Side-chain choices for a nanobody against a bacterial peptidyl-prolyl isomerase

A hydrophobic hollow with a polar rim poses a double problem for a binder, which must cover the nonpolar surface while making up for the water it strips from nearby charges and backbone groups. The site considered here, on a bacterial peptidyl-prolyl cis-trans isomerase, was of this kind, with aromatic and aliphatic side chains bordered by arginines, aspartates and glycine-rich loops.

The target sequence was: MTDSADQYSTLPSGIRYRDEVVGEGESPRPGQWVTVHYTGWLDDQGKPGRKFDSSRDRGDPFQFMIGMGQVISGWDIGVSTMKVGGRRILVLPPEHGYGARGAGGVIPPNATLIFDVELLGLG

The starting binder was a nanobody of 124 residues: EVQLVESGGGLVKPGGSLRLSCAASGFTFSNYNMAWFRQAPGKEREFVSAIWSDGGTHYADSVKGRFTISRDNAKNSLYLQMNSLRAEDTAVYYCAAARYGIINYDLPRGYTYWGQGTLVTVSS

Modelled complex:
């Protein structure tokens, strides 16, 4: 069991994460389909600000092929070390999110993004 | 089964206009981000424009101000209005779809479904 529930680890990429639950299953390999539930917020001084998306609100888990650039790089990196059954908070600097361009009508340029990601399954 | 069918391509003189359409079926259209990509002979497929399920839009720099992407969720249709066409716009134009989510919208790898393409030729 970890003793640092309120502290974040920082990856070499600058992505920060904190495991709320460490899963008991396997970790994804590049090219595998992964199934997640997630909620995403804009950063507000280190805390979740405006929610911009949630698969839970749709009642529909999100699937993607990890490590292939289908999703923003912060997810390819930040989900790759999770284990099935895990739940992780990710804090993505803009360069691992949508950068200077932003996305849709809700993610402004240079936004730091906060995600709650639950890894539901592989393959 | 998922289908994306492009139409509206053709031959047009420089400075002219065309409107491309993409009819979608086999998925809940309103849940998908949609995009246009194009591929000129001997070149890689390149991003043209994207429209999110929430209506937000993005454009490649080369087409900003000349092209307008739009969608009609009631008709399961995606459109590209192309104005002030130039010879460099000659390409096969592809409709693409990705489930709404945290995708890389300006890269082909971000998209799961693709149409067969419609040819646009801009020539005197």
């Amino acid at each position: 069991m970890t003793d640092s529930a309120d502290q974040y680890s920082t990856l070499p990429s600058g992505i920060r994460y904190r495991d709320e639950v460490v899963g008991e299953g396997e970790s994804p390999r590049p090219g595998q389909w992964v199934t997640v539930h997630y909620t995403g917020w804009l950063d507000d001084q280190g805390k979740p600000g405006r929610k911009f998306d949630s698969s839970r609100d749709r009642g529909d888990p999100f699937q993607f092929m990890i490590g292939m650039g289908q999703v923003i790089s912060g997810w390819d990196i930040g989900v790759s070390t999770m284990k099935v059954g895990g739940r992780r908070i990710l804090v993505l600097p803009p360069e691992h999110g949508y950068g200077a361009r932003g996305a849709g009508g809700v993610i402004p340029p240079n936004a730091t993004l906060i995600f709650d990601v639950e890894l539901l399954g592989l393959g | 089964e998922v289908q994306l069918v492009e139409s509206g391509g053709g031959l047009v003189k420089p400075g002219g206009s065309l409107r491309l359409s993409c009819a979608a079926s086999g998925f809940t259209f309103s849940n998908y981000n949609m995009a246009w990509f194009r591929q000129a002979p001997g070149k890689e497929r390149e991003f043209v424009s994207a429209i999110w399920s929430d209506g937000g839009t993005h454009y490649a720099d080369s087409v900003k101000g000349r092209f307008t992407i739009s969608r009609d969720n009631a008709k399961n249709s995606l459109y590209l209005q192309m104005n002030s066409l130039r010879a460099e716009d000659t390409a096969v134009y592809y409709c693409a779809a990705a489930r709404y989510g945290i995708i890389n919208y300006d890269l082909p790898r971000g998209y799961t479904y693709w149409g067969q393409g419609t040819l646009v030729t801009v020539s005197s």

Residues are numbered sequentially along each chain, not by an antibody convention. However plausible they seem, all the structures and binding effects described here were computed, not measured.

The first variant changed two residues in the binder's CDR3 loop, Tyr100 to Ser and Tyr105 to Val. Tyr100 had rested against target Asp53 and Arg58, while Tyr105 had lain on target Tyr98 and hydrogen-bonded to the backbone of target Gly102. Once both substitutions were made, the binder was predicted to grip far more loosely than the starting design, which was retained. No reliable bound structure emerged, so the loss of aromatic contact was only a possible cause, and neither substitution could be singled out.

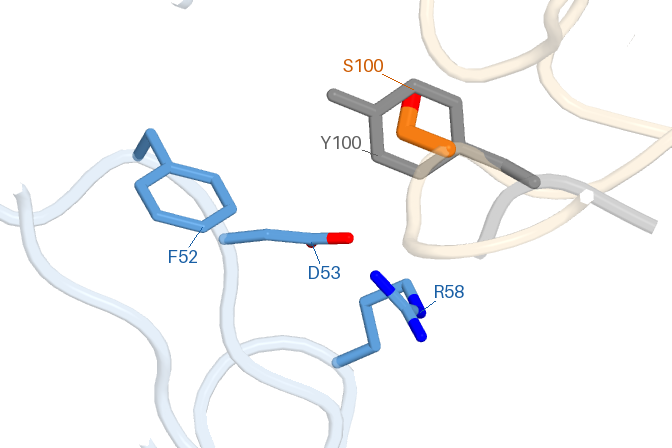
Binder Tyr100 to Ser is shown with the old side chain in gray, the new one in orange, and target Phe52, Asp53 and Arg58 in blue. Throughout, dashed lines are the polar contacts of just the one model drawn; a bond that most other predictions lack is treated as absent in the text.

The second variant combined Arg99 to Gln with Tyr100 to Ala. Arg99 had formed a salt bridge with target Asp60, next to the tyrosine's contacts with target Asp53 and Arg58. In the model, the pair rendered the binder stickier, and this became the best design so far. Gln99 hydrogen-bonded to the backbone of target Pro61 and Gln63 and lay against Phe62 between them. Ala100 touched target Arg58 and bonded to it through its own backbone, while binder Asn104, Tyr105 and Asp106 gained contacts with target Arg101. The smaller residues may together have let the whole loop settle more closely.

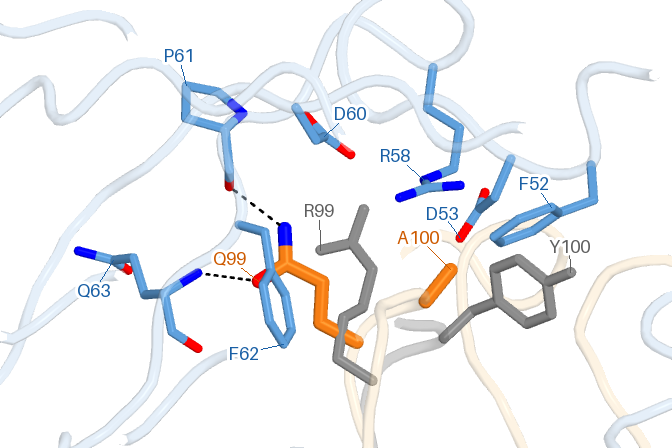
Binder Arg99 to Gln and Tyr100 to Ala are shown with target Arg58, Asp60, Pro61, Phe62 and Gln63.

Further along CDR3, Asp106 to Gly was paired with Leu107 to Gln. Asp106 had made a salt bridge with target Arg101, whereas Leu107 had no lasting contact with the target. On assessment, this variant was predicted to underperform the best design so far by a wide margin, and it was dropped. Neither new residue engaged the target, and binder Asn104 and Tyr105 also lost their contacts with Arg101. The aspartate had probably held that arginine in place for its neighbors, although an effect of Gln107 on loop shape could not be excluded.

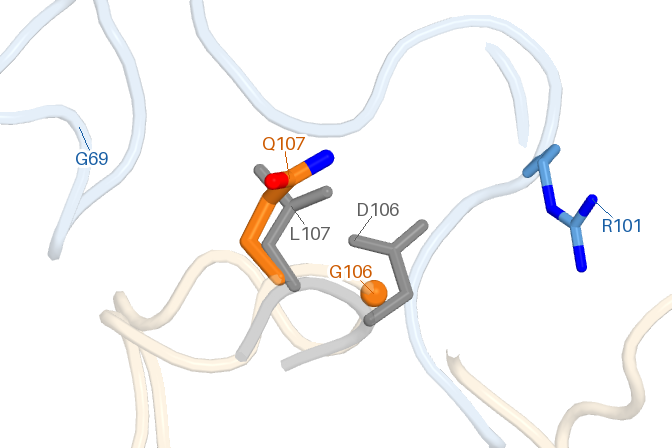
Binder Asp106 to Gly and Leu107 to Gln are shown with target Gly69 and Arg101.

Gly101 to Arg placed a long side chain where the binder had only grazed target Tyr38, Asp53, Arg58, Phe62 and Tyr98. With this substitution the computed grip was looser, so glycine stayed. The arginine reached target Phe52, Asp53 and Val106 and made new hydrogen bonds, but binder Gln99 lost its hold on target Pro61 through Gln63. Making room for the side chain apparently shifted the loop at a cost greater than the gain.

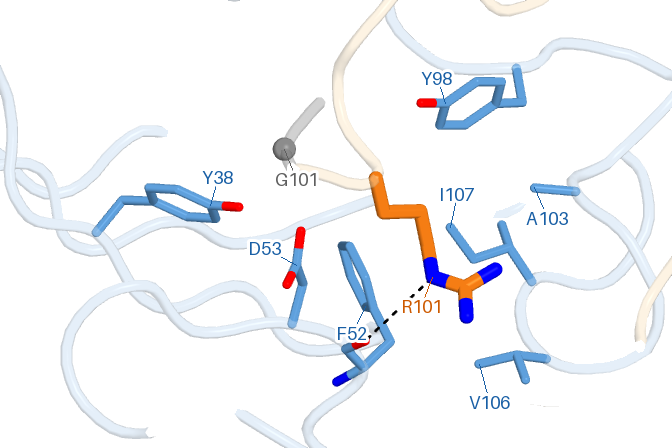
Binder Gly101 to Arg is shown among target Phe52, Asp53, Tyr98 and Val106.

The next variant joined His58 to Thr, in CDR2, with Gln99 to Leu. His58 had touched target Ala103 and bonded to the backbone of Gly104, and Gln99 had engaged target Pro61 through Gln63. These changes left the modelled binder less sticky and were not kept. Thr58 preserved the bond to Gly104 but not the Ala103 contact, and Leu99 leaned on target Arg58 instead of its former partners. A leucine side chain cannot form hydrogen bonds, which plausibly accounted for part of the decline.

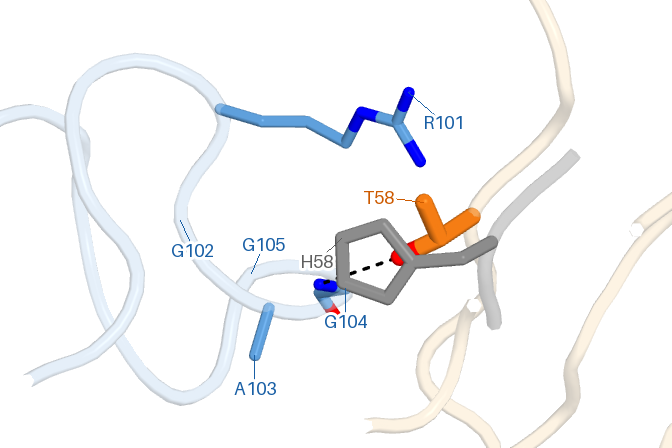
Binder His58 to Thr is shown beside the target loop from Arg101 to Gly105.

Also in CDR2, Trp52 to Tyr replaced a ring that had rested on target Ala103. The variant was predicted to underperform the best design so far and was set aside. Tyr52 no longer covered Ala103 and merely brushed target Tyr98, suggesting that a hydroxyl-tipped ring was a poorer match for this small nonpolar patch.

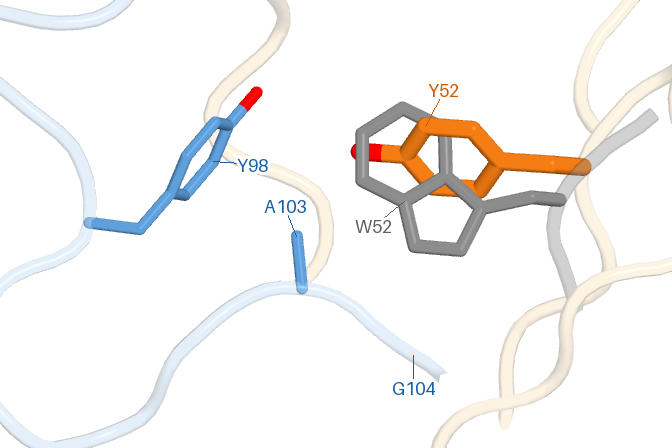
Binder Trp52 to Tyr is shown with target Tyr98, Ala103 and Gly104.

Ile102 to Pro altered the CDR3 residue that occupied the hollow formed by target Tyr38, Ile72, Trp75, Tyr98 and Phe115. Once proline was in place, the binder was expected to grip more tightly, and it became the best design so far. Pro102 kept the backbone hydrogen bond with target Ile72 and most of the packing, exchanging target Tyr98 for Phe62. Its compact nonpolar ring probably suited the aromatic lining, as might be expected of an enzyme that acts on proline, and may also have stiffened the loop.

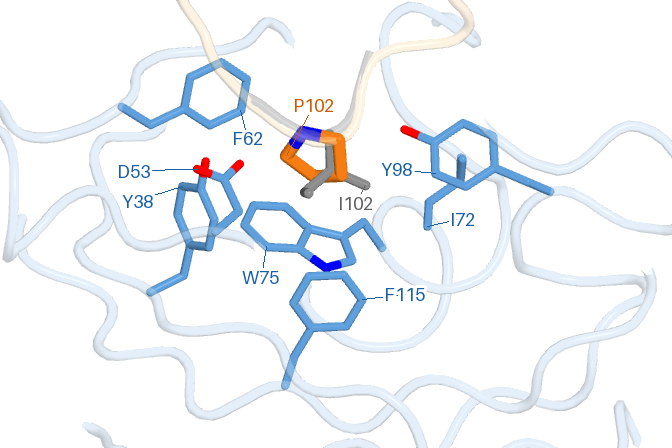
Binder Ile102 to Pro is shown among target Tyr38, Phe62, Ile72, Trp75, Tyr98 and Phe115.

Gly56 to Leu was then combined with Pro102 to Tyr. Gly56, in CDR2, had scarcely reached target Gly104, while Pro102 had sat in the aromatic hollow. Together they rendered the binder far less sticky in the prediction, and both were discarded. Leu56 met target Ala103, Gly104 and Val106. Tyr102 bonded to target Asp53 but lost target Phe62 and Trp75, and binder Ala100 lost its bond to target Arg58. The larger ring may have fitted the hollow poorly, though its effect was not isolated.

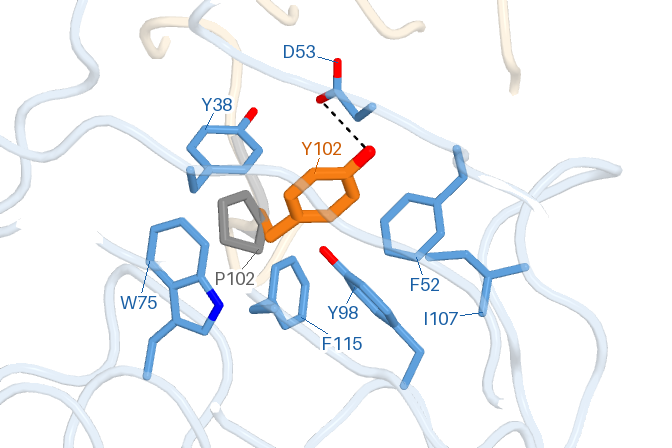
Binder Pro102 to Tyr is shown among target Tyr38, Phe52, Asp53, Trp75, Tyr98 and Phe115.

Gly56 to His changed only the binder glycine near target Gly104. When assessed, it was predicted to perform much like the best design so far, so glycine was retained. His56 and binder Trp52 both gained contact with target Val106, while Trp52 lost target Gly104. This looked like an even trade at a position with room to spare.

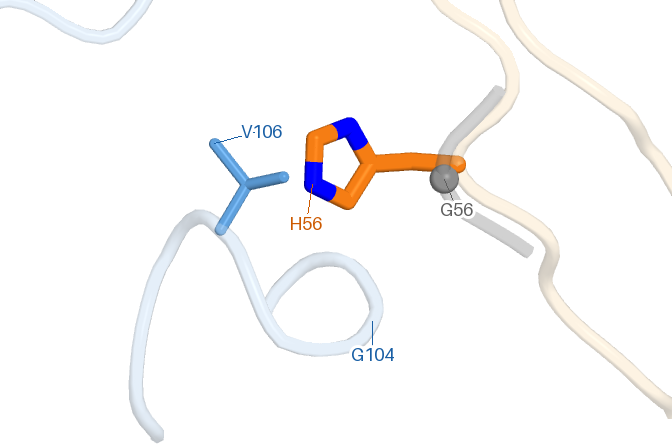
Binder Gly56 to His is shown with target Gly104 and Val106.

Ala100 to Ser added a hydroxyl to the binder residue lying against target Arg58. With this change the predicted grip was about as tight as before, and alanine stayed. Serine made the same packing contact and backbone hydrogen bond, so its hydroxyl seemed to add little. This tolerance hinted that Tyr105 to Val had been the more damaging change in the first variant, although the surrounding sequence differed.

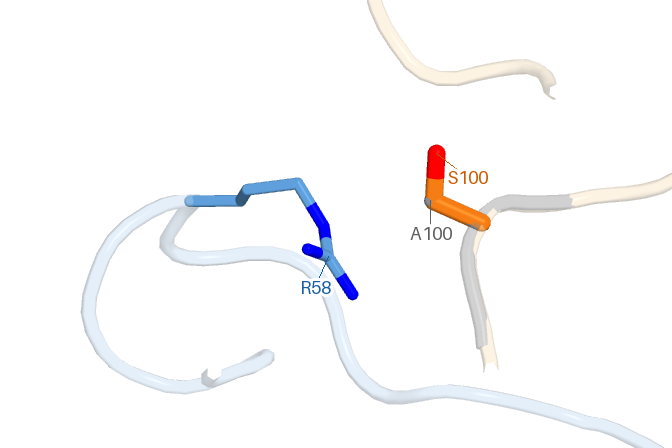
Binder Ala100 to Ser is shown beside target Arg58.

Gly101 to Met came together with Arg109 to Thr. The glycine had made only glancing contacts around the hollow, and Arg109 had rested on target Gly69. The pair made the modelled binder less sticky and was not carried forward. Met101 reached target Phe52, Asp53, Ala103 and Ile107, Thr109 touched target Gln70, and binder Asp54 gained bonds to the target backbone. However, binder Gln99 lost target Pro61 and Phe62, and binder Asn31 lost a bond to target Asp60. A side chain at 101 again seemed to disturb its neighbors, though losing Arg109 may have contributed.

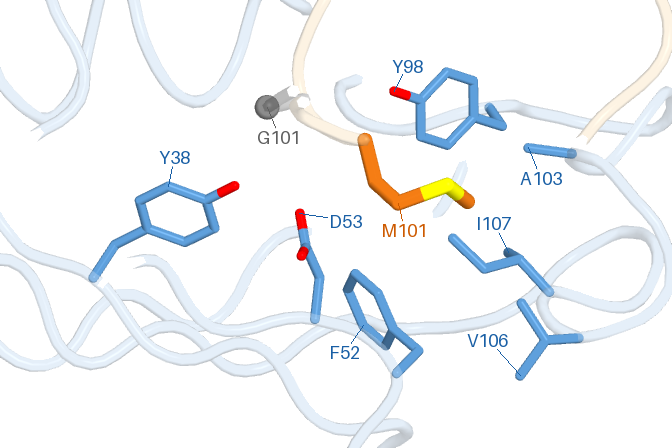
Binder Gly101 to Met is shown among target Phe52, Asp53, Tyr98, Ala103 and Ile107.

Another variant paired Gln99 to Leu with Gly101 to Gln, replacing both the partner of target Pro61 through Gln63 and the lightly engaged glycine. It was computed to fall far short of the best design so far, which was kept. Leu99 again lay on target Arg58, Gln101 touched target Phe62 and bonded through its backbone to target Asp53, and binder Asn31 lost target Asp60. Lost hydrogen bonds and a crowded loop may have compounded each other.

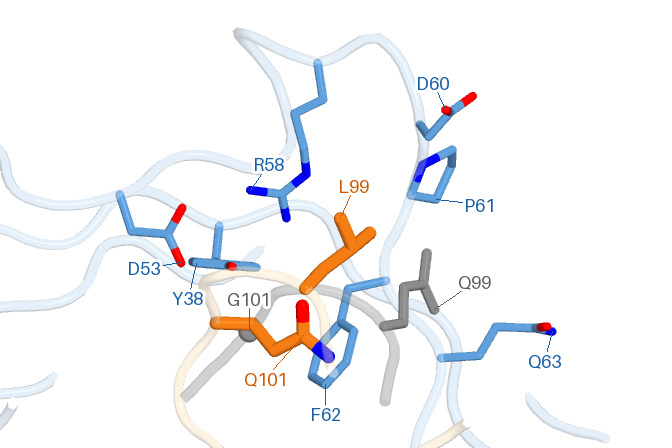
Binder Gln99 to Leu and Gly101 to Gln are shown with target Asp53, Arg58 and Asp60 through Gln63.

In CDR2, Trp52 to Phe was combined with His58 to Glu. In the best design so far, Trp52 covered target Ala103 and Gly104, while His58 only skimmed target Arg101 through Gly104. Once both were replaced, the binder was predicted to grip more tightly, and both substitutions were carried forward. Binder Phe52 kept the tryptophan's contacts. Glu58 lay against target Arg101, Ala103 and Gly104 and bonded to the Gly104 backbone. A negative charge near that arginine may have helped, but no salt bridge was seen, and the gain could be assigned only to the pair.

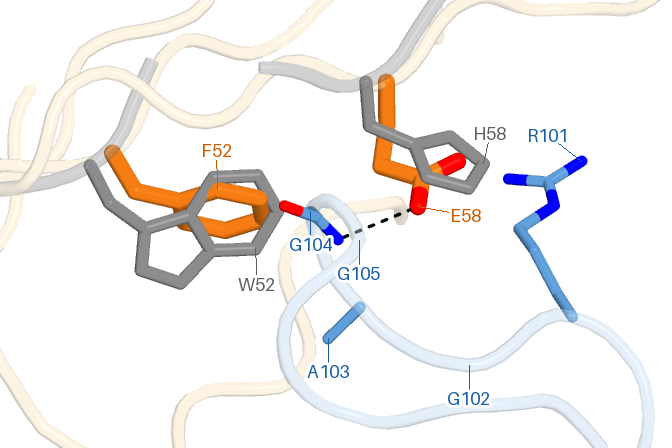
Binder Trp52 to Phe and His58 to Glu are shown along the target loop from Arg101 to Gly105.

Asp54 to Asn was next paired with Ala100 to Leu. Asp54 had made slight contact with target Val106, and Ala100 had touched and bonded to target Arg58. The substitutions left the binder less sticky by prediction and were dropped. Asn54 remained at the fringe of the interface, while Leu100 still touched Arg58 but lost the backbone hydrogen bond. Bulk at 100 was the likelier cause, though the lost charge at 54 could also have mattered.

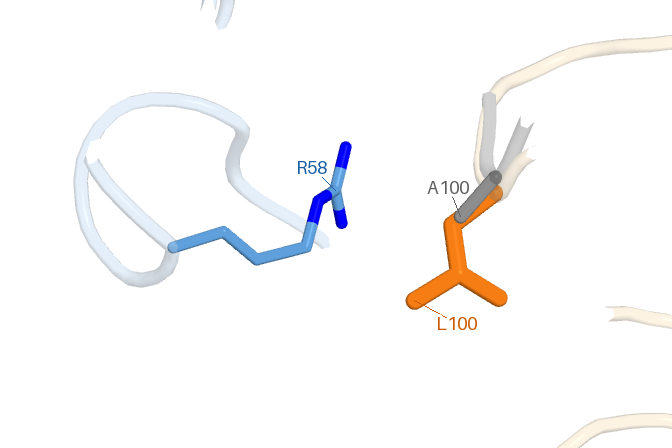
Binder Ala100 to Leu is shown beside target Arg58.

Gly101 to Tyr introduced a ring where the binder had just brushed target Tyr38, Asp53 and their neighbors. This variant was predicted to underperform the best design so far severely and was rejected. Tyr101 pressed against target Phe52, Asp53, Val106 and Ile107, but binder Gln99 came away from target Pro61 through Gln63. As with arginine, new contacts at 101 seemed to be made at the expense of the loop's seating.

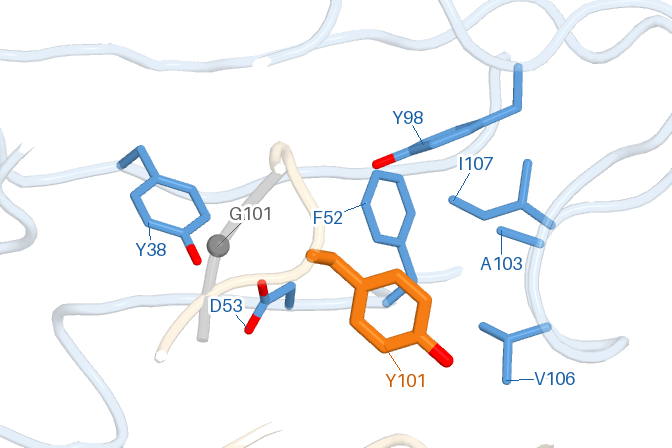
Binder Gly101 to Tyr is shown among target Phe52, Asp53, Tyr98, Val106 and Ile107.

Pro102 to Asp was combined with Tyr105 to Gln. Pro102 had occupied the hollow, and Tyr105 had lain on target Tyr98, Arg101 and Ala103 while bonding to the Gly102 backbone. With both changes, the expected grip was far looser, and neither was kept. The complex could not be modelled with confidence, so no contacts explained the result. On chemical grounds, burying a carboxylate among aromatic rings and removing a well-packed tyrosine could each have been costly.

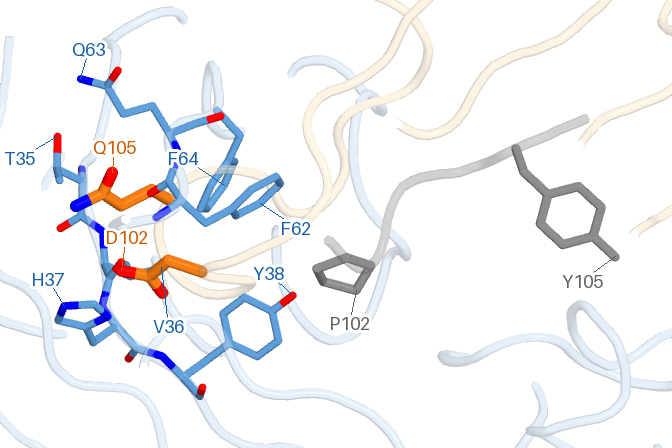
Binder Pro102 to Asp and Tyr105 to Gln are laid onto the earlier design's pose, with target His37, Tyr38, Phe62 and Phe64 among the residues drawn.

The best design overall carried Trp52 to Phe, His58 to Glu, Arg99 to Gln, Tyr100 to Ala and Ile102 to Pro. It was predicted to bind far better than the starting design, and its interface was modelled with confidence.

Its sequence was: EVQLVESGGGLVKPGGSLRLSCAASGFTFSNYNMAWFRQAPGKEREFVSAIFSDGGTEYADSVKGRFTISRDNAKNSLYLQMNSLRAEDTAVYYCAAAQAGPINYDLPRGYTYWGQGTLVTVSS

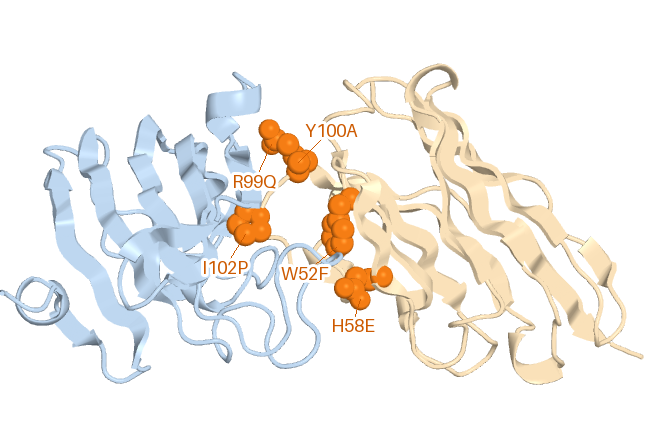
The whole final complex is shown with the target in pale blue, the binder in pale orange, and the side chains that differ from the start as orange spheres.

Taken together, the predictions favored an interface carried mainly by CDR3, with a compact nonpolar residue at binder position 102 in the aromatic hollow, proline being the best of those tried. Leading into it, they favored glutamine at 99 to bond with the target backbone, alanine or serine at 100 beside target Arg58, and glycine at 101. Beyond it, binder Ile103 and Asn104 supplied hydrogen bonds but were never varied, while aromatic Tyr105 and acidic Asp106 engaged target Tyr98 and Arg101. In CDR2, the preferred combination was a nonpolar ring at 52 and glutamate at 58, set against the target loop around Ala103 and Gly104.

The predictions disfavored tyrosine at binder position 52 and every side chain tried at 101. On the less direct evidence of paired substitutions, they also disfavored leucine at 99 or 100, a bulky or charged residue at 102, and removal of Tyr105 or Asp106. Added contacts generally brought no predicted benefit when they displaced the hydrogen bonds along the rim of the site.